# Side-chain replacements in a nanobody against a recombinase domain protein

The target is a resolvase/invertase-type recombinase catalytic domain-containing protein from Actinomycetes.

Target sequence: MKPLIYGYMRVASDAPDDELDDIEQQMRRFAEVEGFCYATTFYECQNGSQAAFNELAEELQRTESHHVVVPSMSHISAHPILLAHMVQRLELDAAAQVVELCDVR

Starting nanobody, numbered sequentially along the chain: EVQLVESGGGLVQPGGSLTLSCAASGSTSNIVARAWYRQAPGKKRELVAGILTNGRTIYMDSVKGRFTISRDNAKNSVYLQMNSLRAEDTAVYYCAAADLTDDDAEVYWGQGTLVTVSS

Co-folded model of the target and the binder:
């Protein structure tokens, strides 16, 4: 049975829908190639907000899931120390790992 | 709401040692991480070392084995022990604190302390 993977991305309020769809499709394709079942995408809509990240962390715990894909780590945070904290939170709370889309950066 | 004051910078020879200190005051209950960053002239500010609330530490590759971050919760302070200093460690060092409330994050900064490594 394929493990679940969740997408997480931070979006600008004025981002075009086709750009968001393209990024989500890339994450879904990553899931297929890597042997995951793609669950859903969490969208963070404001700079500095973590509301969707908190919901993601709760969903990972609820479903006992261990995998998150992001377009890049900057979607979680542009601040390296805060990024480290947030990644550690997923590791400690859900035994989850975050991966970036490969070969894009 | 959080004030950070660095101290301990100065001039030191290559191979020498220096200890930086950072005291925090104000509303510190939501601080989830403390860190040292540095900025050399003409370069971007970069993370040097961090310590998370559970005590886990993080170091940039170029300082591993030479620098040690530590904290004293009773004094609301963090320290950076810098050993085997090199010319490329010359920079203004900034103390940072990551503050996390329910749905918002913020990083507070000190004013910086200059470290110069020169023969």

All structures here are modeled, so every effect on binding is a prediction and not a measurement.

## 1. Ala105→Leu

The starting design serves as the current lead. In its CDR3 loop, Ala105 rests against target Leu82 and shares a backbone-to-backbone hydrogen bond with target Gly48. With leucine here, the variant underperforms badly in silico and is set aside.

No reliable pose emerges, so there are no new contacts to interpret. The larger side chain may not fit the loop as it stands, but that is conjecture.

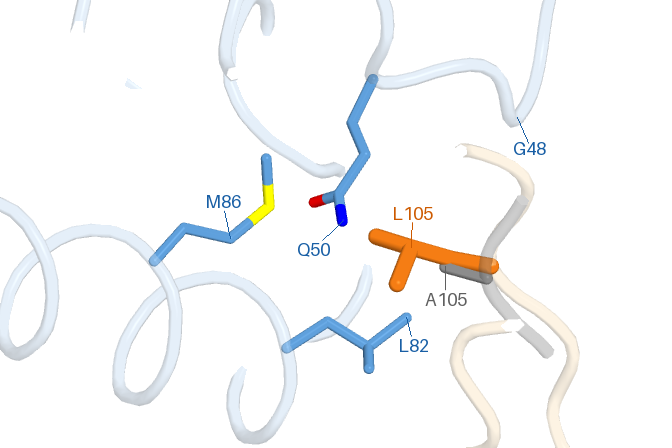
Ala105→Leu, with the old side chain in gray, the new one in orange, and target Gly48, Gln50, Leu82 and Met86 in blue. The close-ups each come from a single predicted structure, whose polar contacts are dashed; the text counts only contacts that most of the models share.

## 2. Ile58→Leu

Ile58, in CDR2, only grazes target Ile81 and Ala84. Replacing it with leucine is predicted to be neutral, and the current lead stays.

Leucine brushes the same two residues. The isomers match in size and nonpolar character, and such loose contact probably cannot distinguish their branching.

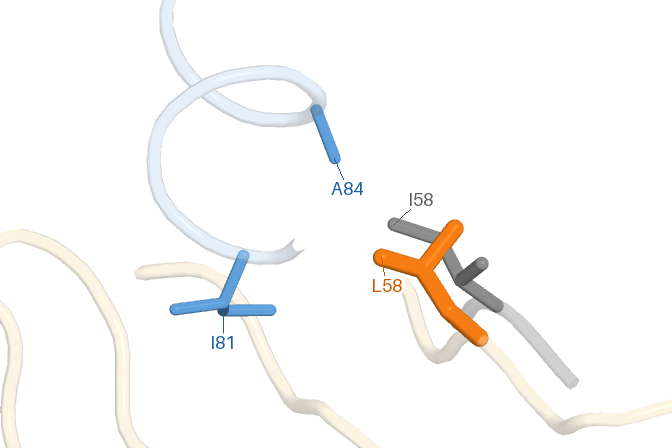
Ile58→Leu beside target Ile81 and Ala84.

## 3. Ala33→Gly

In CDR1, Ala33 sits against target Ile81, and glycine removes its methyl group. The variant performs on a par with the current lead in silico, so alanine is retained.

Gly33 makes only faint contact with Ile81. The loss may matter little because binder Ala35 and Tyr37 also surround that target side chain.

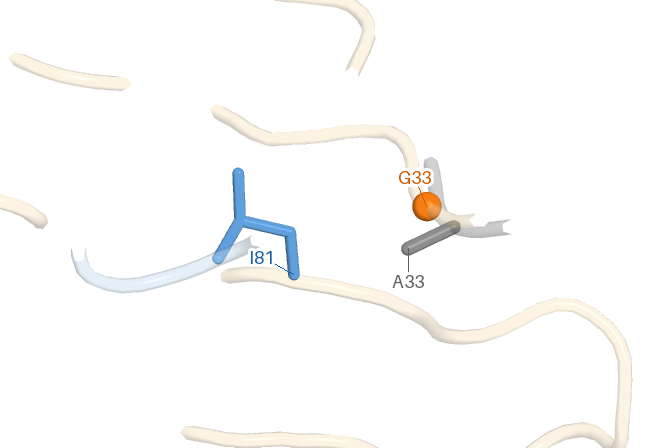
Ala33→Gly beside target Ile81.

## 4. Asp102→Gly

Asp102, in CDR3, hydrogen-bonds to target Asn54 through its backbone. Its replacement with glycine is predicted to be beneficial, and this variant becomes the current lead.

Gly102 keeps the bond, which needs no side chain. That contact alone therefore does not explain the gain. Glycine can adopt backbone angles that strain other residues, so it may let the loop settle more comfortably. Removing a charge from an acidic stretch of CDR3 could also help.

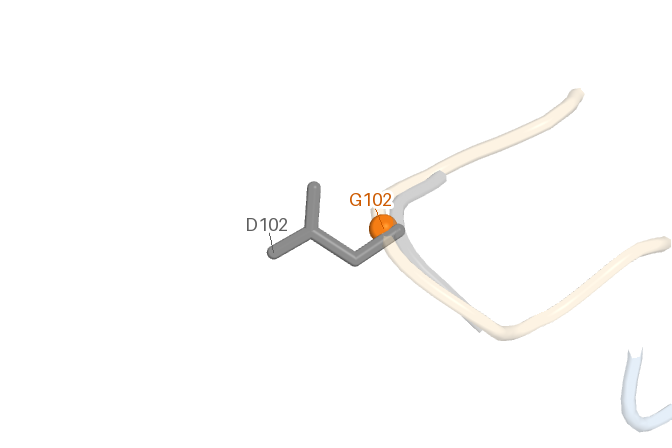
Asp102→Gly, with no target residue near enough to be drawn.

## 5. Ala105→Leu

With Gly102 in place, binder Ala105 keeps its backbone bond to target Gly48 and leans on target Gln50. Leucine in this setting is predicted to be strongly deleterious, and the current lead is unchanged.

Again the complex cannot be modeled with confidence. Whatever hinders leucine, glycine at position 102 is apparently not enough to relieve it.

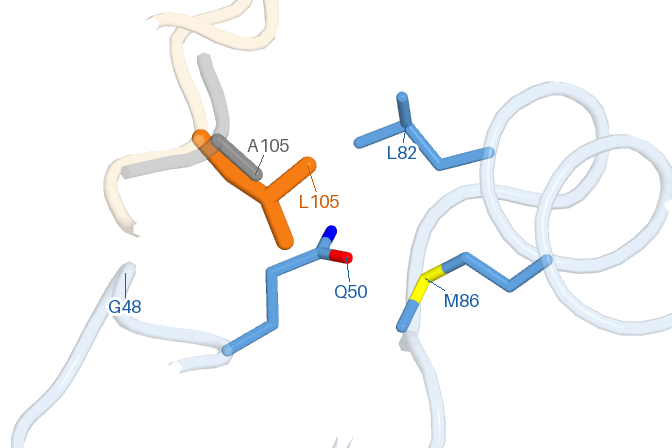
Ala105→Leu among target Gly48, Gln50, Leu82 and Met86.

## 6. Gly102→Leu

This replacement puts a bulky nonpolar side chain on binder Gly102, whose backbone bonds to target Asn54. The variant underperforms in silico, so glycine stays.

Leu102 loses the hydrogen bond and scarcely reaches Asn54. New packing appears elsewhere, binder Arg56 against target Gln88 and binder Ala105 against target Leu82, but does not compensate. Since glycine fares better than both aspartate and leucine, backbone freedom seems to be what counts here.

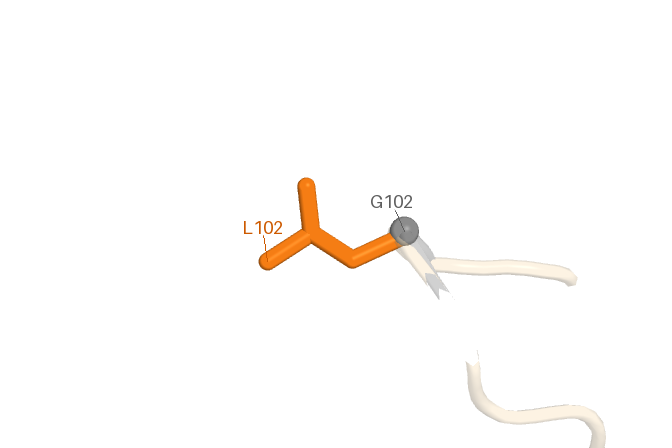
Gly102→Leu, with no target residue close enough to show.

## 7. Asp103→Asn

CDR3 residue Asp103 pairs its backbone with that of target Gln50, lies against Ala51 and hydrogen-bonds to Asn54. Changing it to the uncharged asparagine is predicted to be neutral and is not carried forward.

Asn103 preserves all of these interactions. The two side chains have similar shapes and both accept hydrogen bonds, which suggests that the negative charge is dispensable.

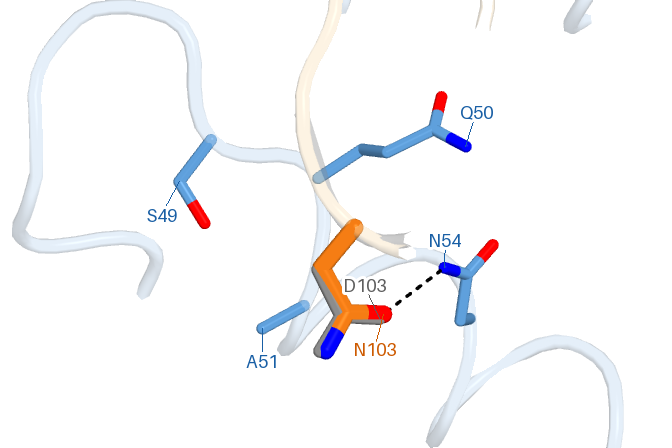
Asp103→Asn with target Ser49, Gln50, Ala51 and Asn54.

## 8. Leu100→Gln

Leu100, also in CDR3, presses against target Gln50. A variant with polar glutamine here comes out level with the current lead in silico and is not adopted.

Gln100 gives up that packing and hydrogen-bonds to target His85, while binder Ala105 gains contact with target Leu82. Gains and losses may roughly cancel, particularly as an amide must shed water to form an interface bond.

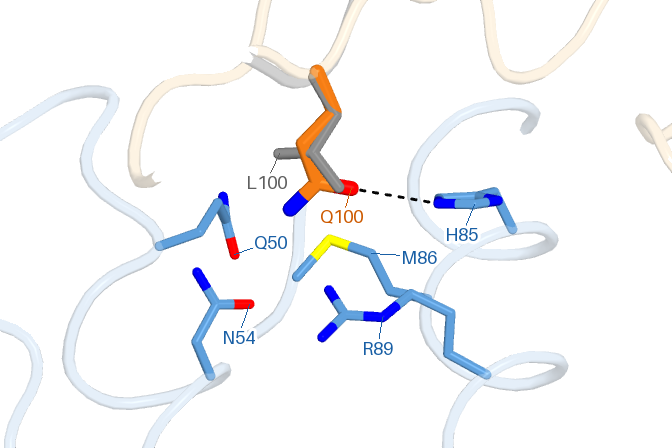
Leu100→Gln with target Gln50, Asn54, His85, Met86 and Arg89.

## 9. Ile58→Asp

Aspartate brings a negative charge to the spot where binder Ile58 lightly touches target Ile81 and Ala84. The variant underperforms by a wide margin in silico, and isoleucine remains.

Asp58 has no lasting contact with the target. Losing such light contacts seems too little to explain so large an effect. Because leucine is tolerated, the position more likely needs nonpolar character, either to support CDR2 or to avoid placing a charge beside a hydrophobic patch.

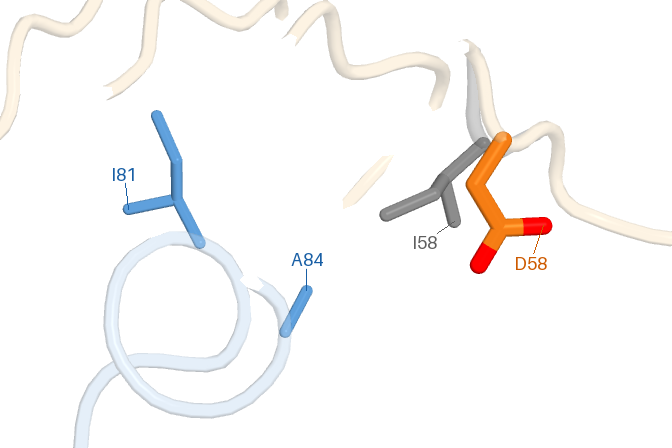
Ile58→Asp near target Ile81 and Ala84.

## 10. Leu100→Val

Binder Leu100, which lies against target Gln50, is replaced with the shorter, beta-branched valine. This variant outperforms the current lead in silico and takes its place, carrying both Val100 and Gly102.

Val100 only skims target Gln50, Leu82 and His85, while binder Ala105 gains packing against Leu82. That packing also appears in the neutral glutamine variant, so it is unlikely to be the whole explanation. A compact side chain may let CDR3 sit better than the longer leucine or glutamine does.

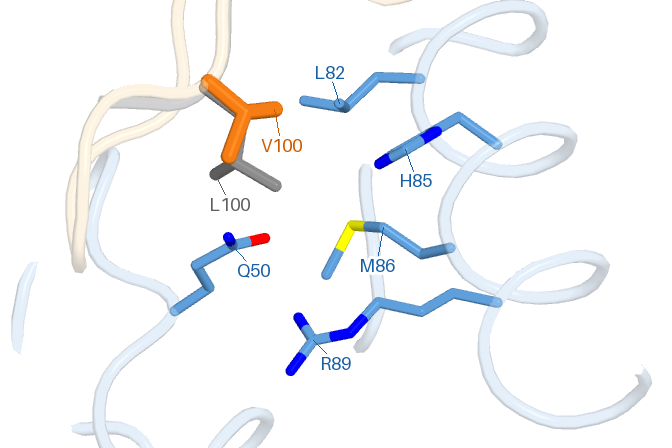
Leu100→Val with target Gln50, Leu82, His85, Met86 and Arg89.

## 11. Leu52→Phe

In CDR2, Leu52 nestles against His85 and Gln88 on a target helix. Phenylalanine is predicted to be neutral here, so the current lead keeps leucine.

The ring retains both contacts and extends to target Ile81 and Ala84, and binder Val107 picks up target Leu82. A wider footprint need not improve predicted binding: leucine may already supply most of the useful nonpolar burial.

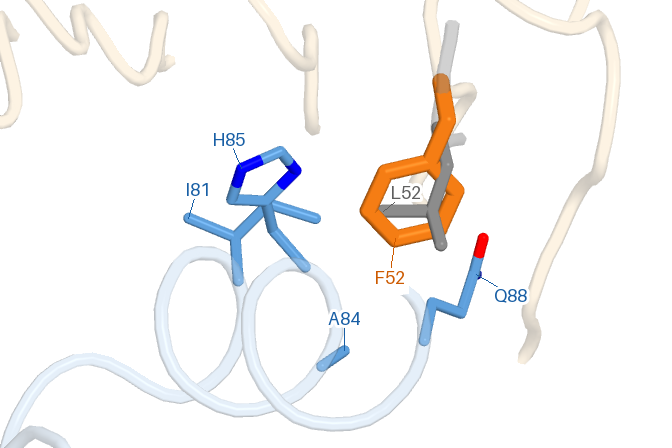
Leu52→Phe alongside target Ile81, Ala84, His85 and Gln88.

## 12. Leu52→Gly

Glycine removes the binder Leu52 side chain that meets target His85 and Gln88. The replacement is predicted to be severely deleterious and is discarded.

Gly52 makes no stable target contact. Target Ile81 also loses its packing with binder Ala33 and its backbone hydrogen bond with framework Tyr37. New contacts from binder Ala98 to Ile81 and from binder Val107 to Leu82 do not rescue the variant. Given that leucine and phenylalanine both serve, bulk at position 52 probably helps seat the target helix.

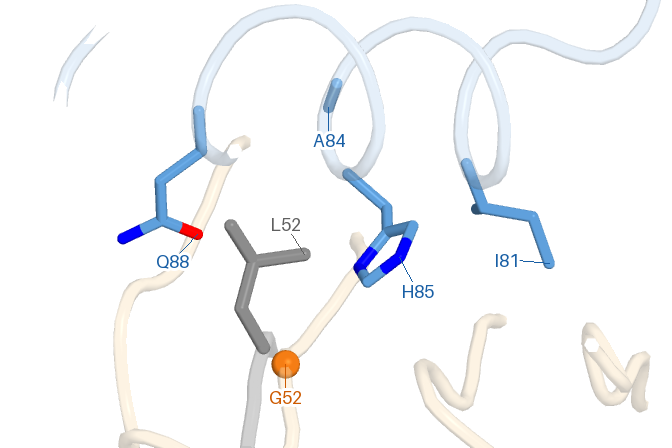
Leu52→Gly facing target Ile81, Ala84, His85 and Gln88.

## 13. Val32→Tyr

Val32, in CDR1, abuts target His85. With the much larger tyrosine in its place, the variant underperforms heavily in silico, leaving the current lead as it is.

Tyr32 finds no consistent partner on the target. Elsewhere, binder Val100 meets target His85, binder Val107 meets target Leu82, and binder Asp103 adds a backbone-to-backbone bond with target Ala51. The ring may be too large for the space valine fills, turning away and letting the interface shift.

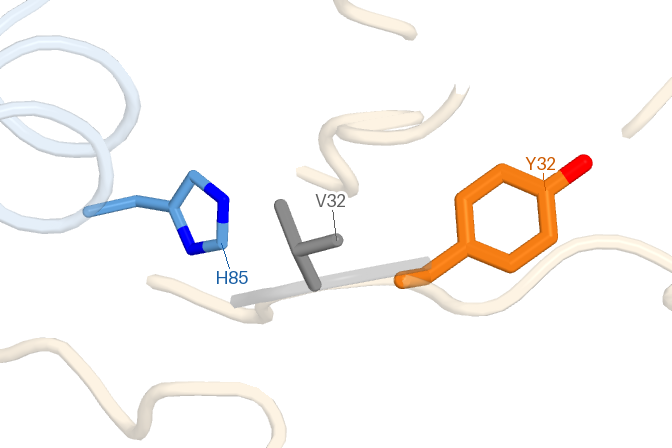
Val32→Tyr next to target His85.

## 14. Ala105→Leu

In the current lead, which has Val100 and Gly102, Ala105 bonds to the backbone of target Gly48 and touches target Leu82. Here leucine is predicted to be beneficial, and the variant becomes the current lead.

Leu105 keeps the backbone bond and fits against target Gly48, Ser49, Gln50, Leu82 and Met86, bridging a target loop and the nonpolar face of a helix. Binder Val107 also gains contact with Leu82.

This design differs from variant 5 only in having valine at position 100, so the effect of Leu105 depends on that residue. Leu100 and Leu105 can each contact target Gln50. Plausibly, two leucines compete for that space, whereas valine leaves room.

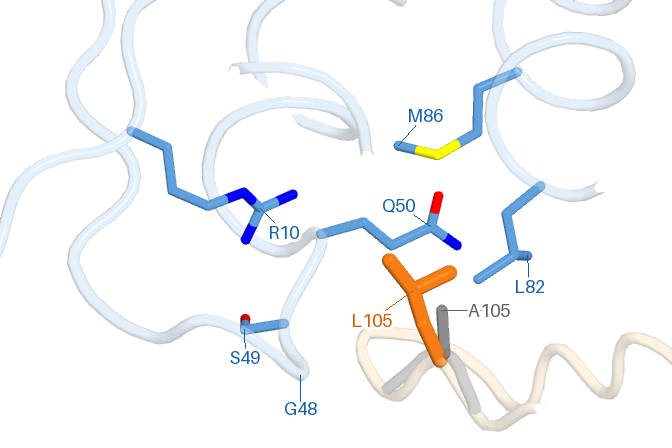
Ala105→Leu with target Arg10, Gly48, Ser49, Gln50, Leu82 and Met86.

## 15. Asp103→Thr

Binder Asp103 still contacts target Ala51 and hydrogen-bonds to target Asn54 and the backbone of Gln50. Threonine makes no appreciable difference in silico, and aspartate is kept.

Thr103 loses the bond to Asn54 but holds the other interactions. Together with the asparagine variant, this suggests that backbone pairing matters more here than the particular side chain.

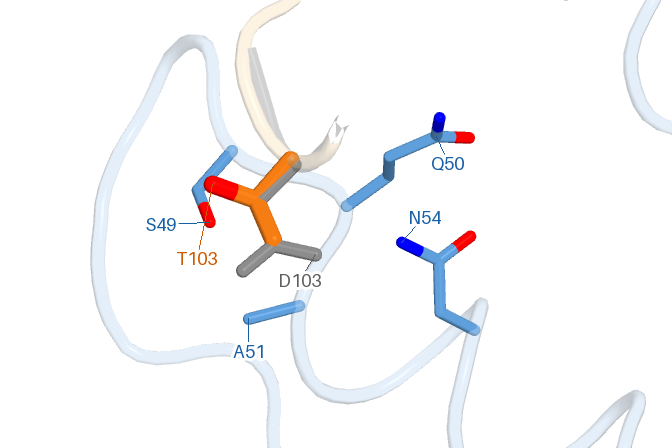
Asp103→Thr near target Ser49, Gln50, Ala51 and Asn54.

## 16. Arg34→Tyr

Arg34, in CDR1, has only marginal contact with target Ile81. Its replacement with tyrosine is predicted to be neutral, and the current lead stands.

Tyr34 is just as peripheral, although binder Arg56 gains a hydrogen bond to target Gln88. The side chain at position 34 probably points away from the main interface, which would explain why such different residues fare alike.

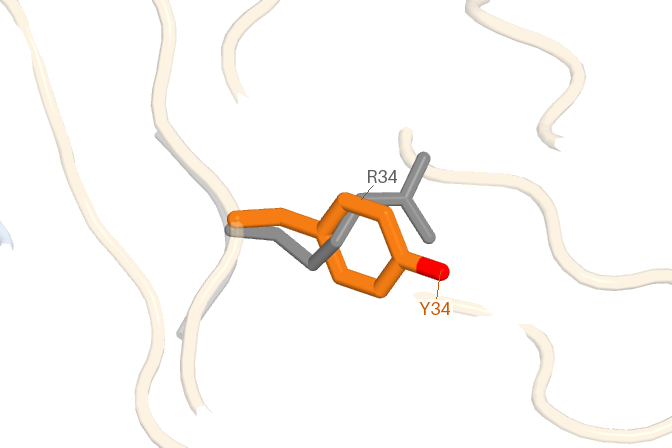
Arg34→Tyr, with no target residue within drawing distance.

## The best design and what the target wants

The best design is variant 14, which combines Leu100→Val, Asp102→Gly and Ala105→Leu. It far outperforms the starting nanobody in silico, and its interface is modeled with confidence.

Final sequence: EVQLVESGGGLVQPGGSLTLSCAASGSTSNIVARAWYRQAPGKKRELVAGILTNGRTIYMDSVKGRFTISRDNAKNSVYLQMNSLRAEDTAVYYCAAADVTGDDLEVYWGQGTLVTVSS

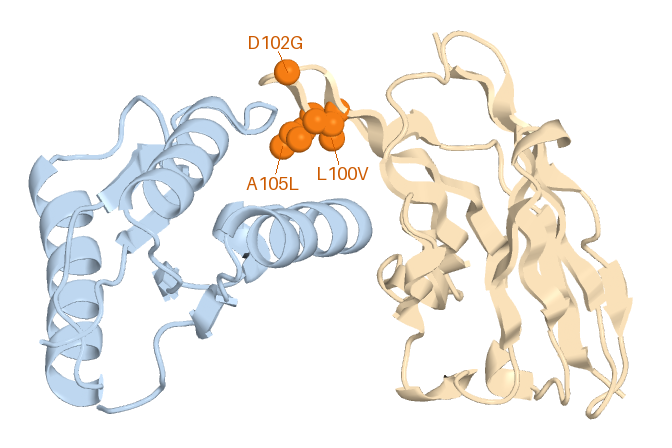
The whole final complex, with the target in pale blue, the binder in pale orange and the side chains that differ from the start as orange spheres.

The predictions favor a largely nonpolar cradle for the target helix that begins at Pro80. Binder Ala33, Ala35, Tyr37 and Leu47 enclose target Pro80 and Ile81, with Tyr37 also bonding to the Ile81 backbone. Binder Ala98 and Val107 cover target Leu82. Farther along the helix, the favored binder residues are a compact valine at 32, a substantial hydrophobe such as leucine or phenylalanine at 52, and isoleucine or leucine at 58. At the polar edge, the binder's own Asn54 hydrogen-bonds to target Gln88, and binder Arg56 forms a salt bridge with target Glu91, though no variant tests either position.

Along the target stretch from Gly48 to Asn54, the predictions favor backbone hydrogen bonds from CDR3 positions 102, 103 and 105. Glycine is preferred at 102, while aspartate, asparagine and threonine all serve at 103. Leucine at 105 adds packing against target Leu82 and Met86 when paired with valine at 100.

The predictions argue against aspartate at binder position 58, glycine at 52, tyrosine at 32, leucine at 102, and leucines at both 100 and 105.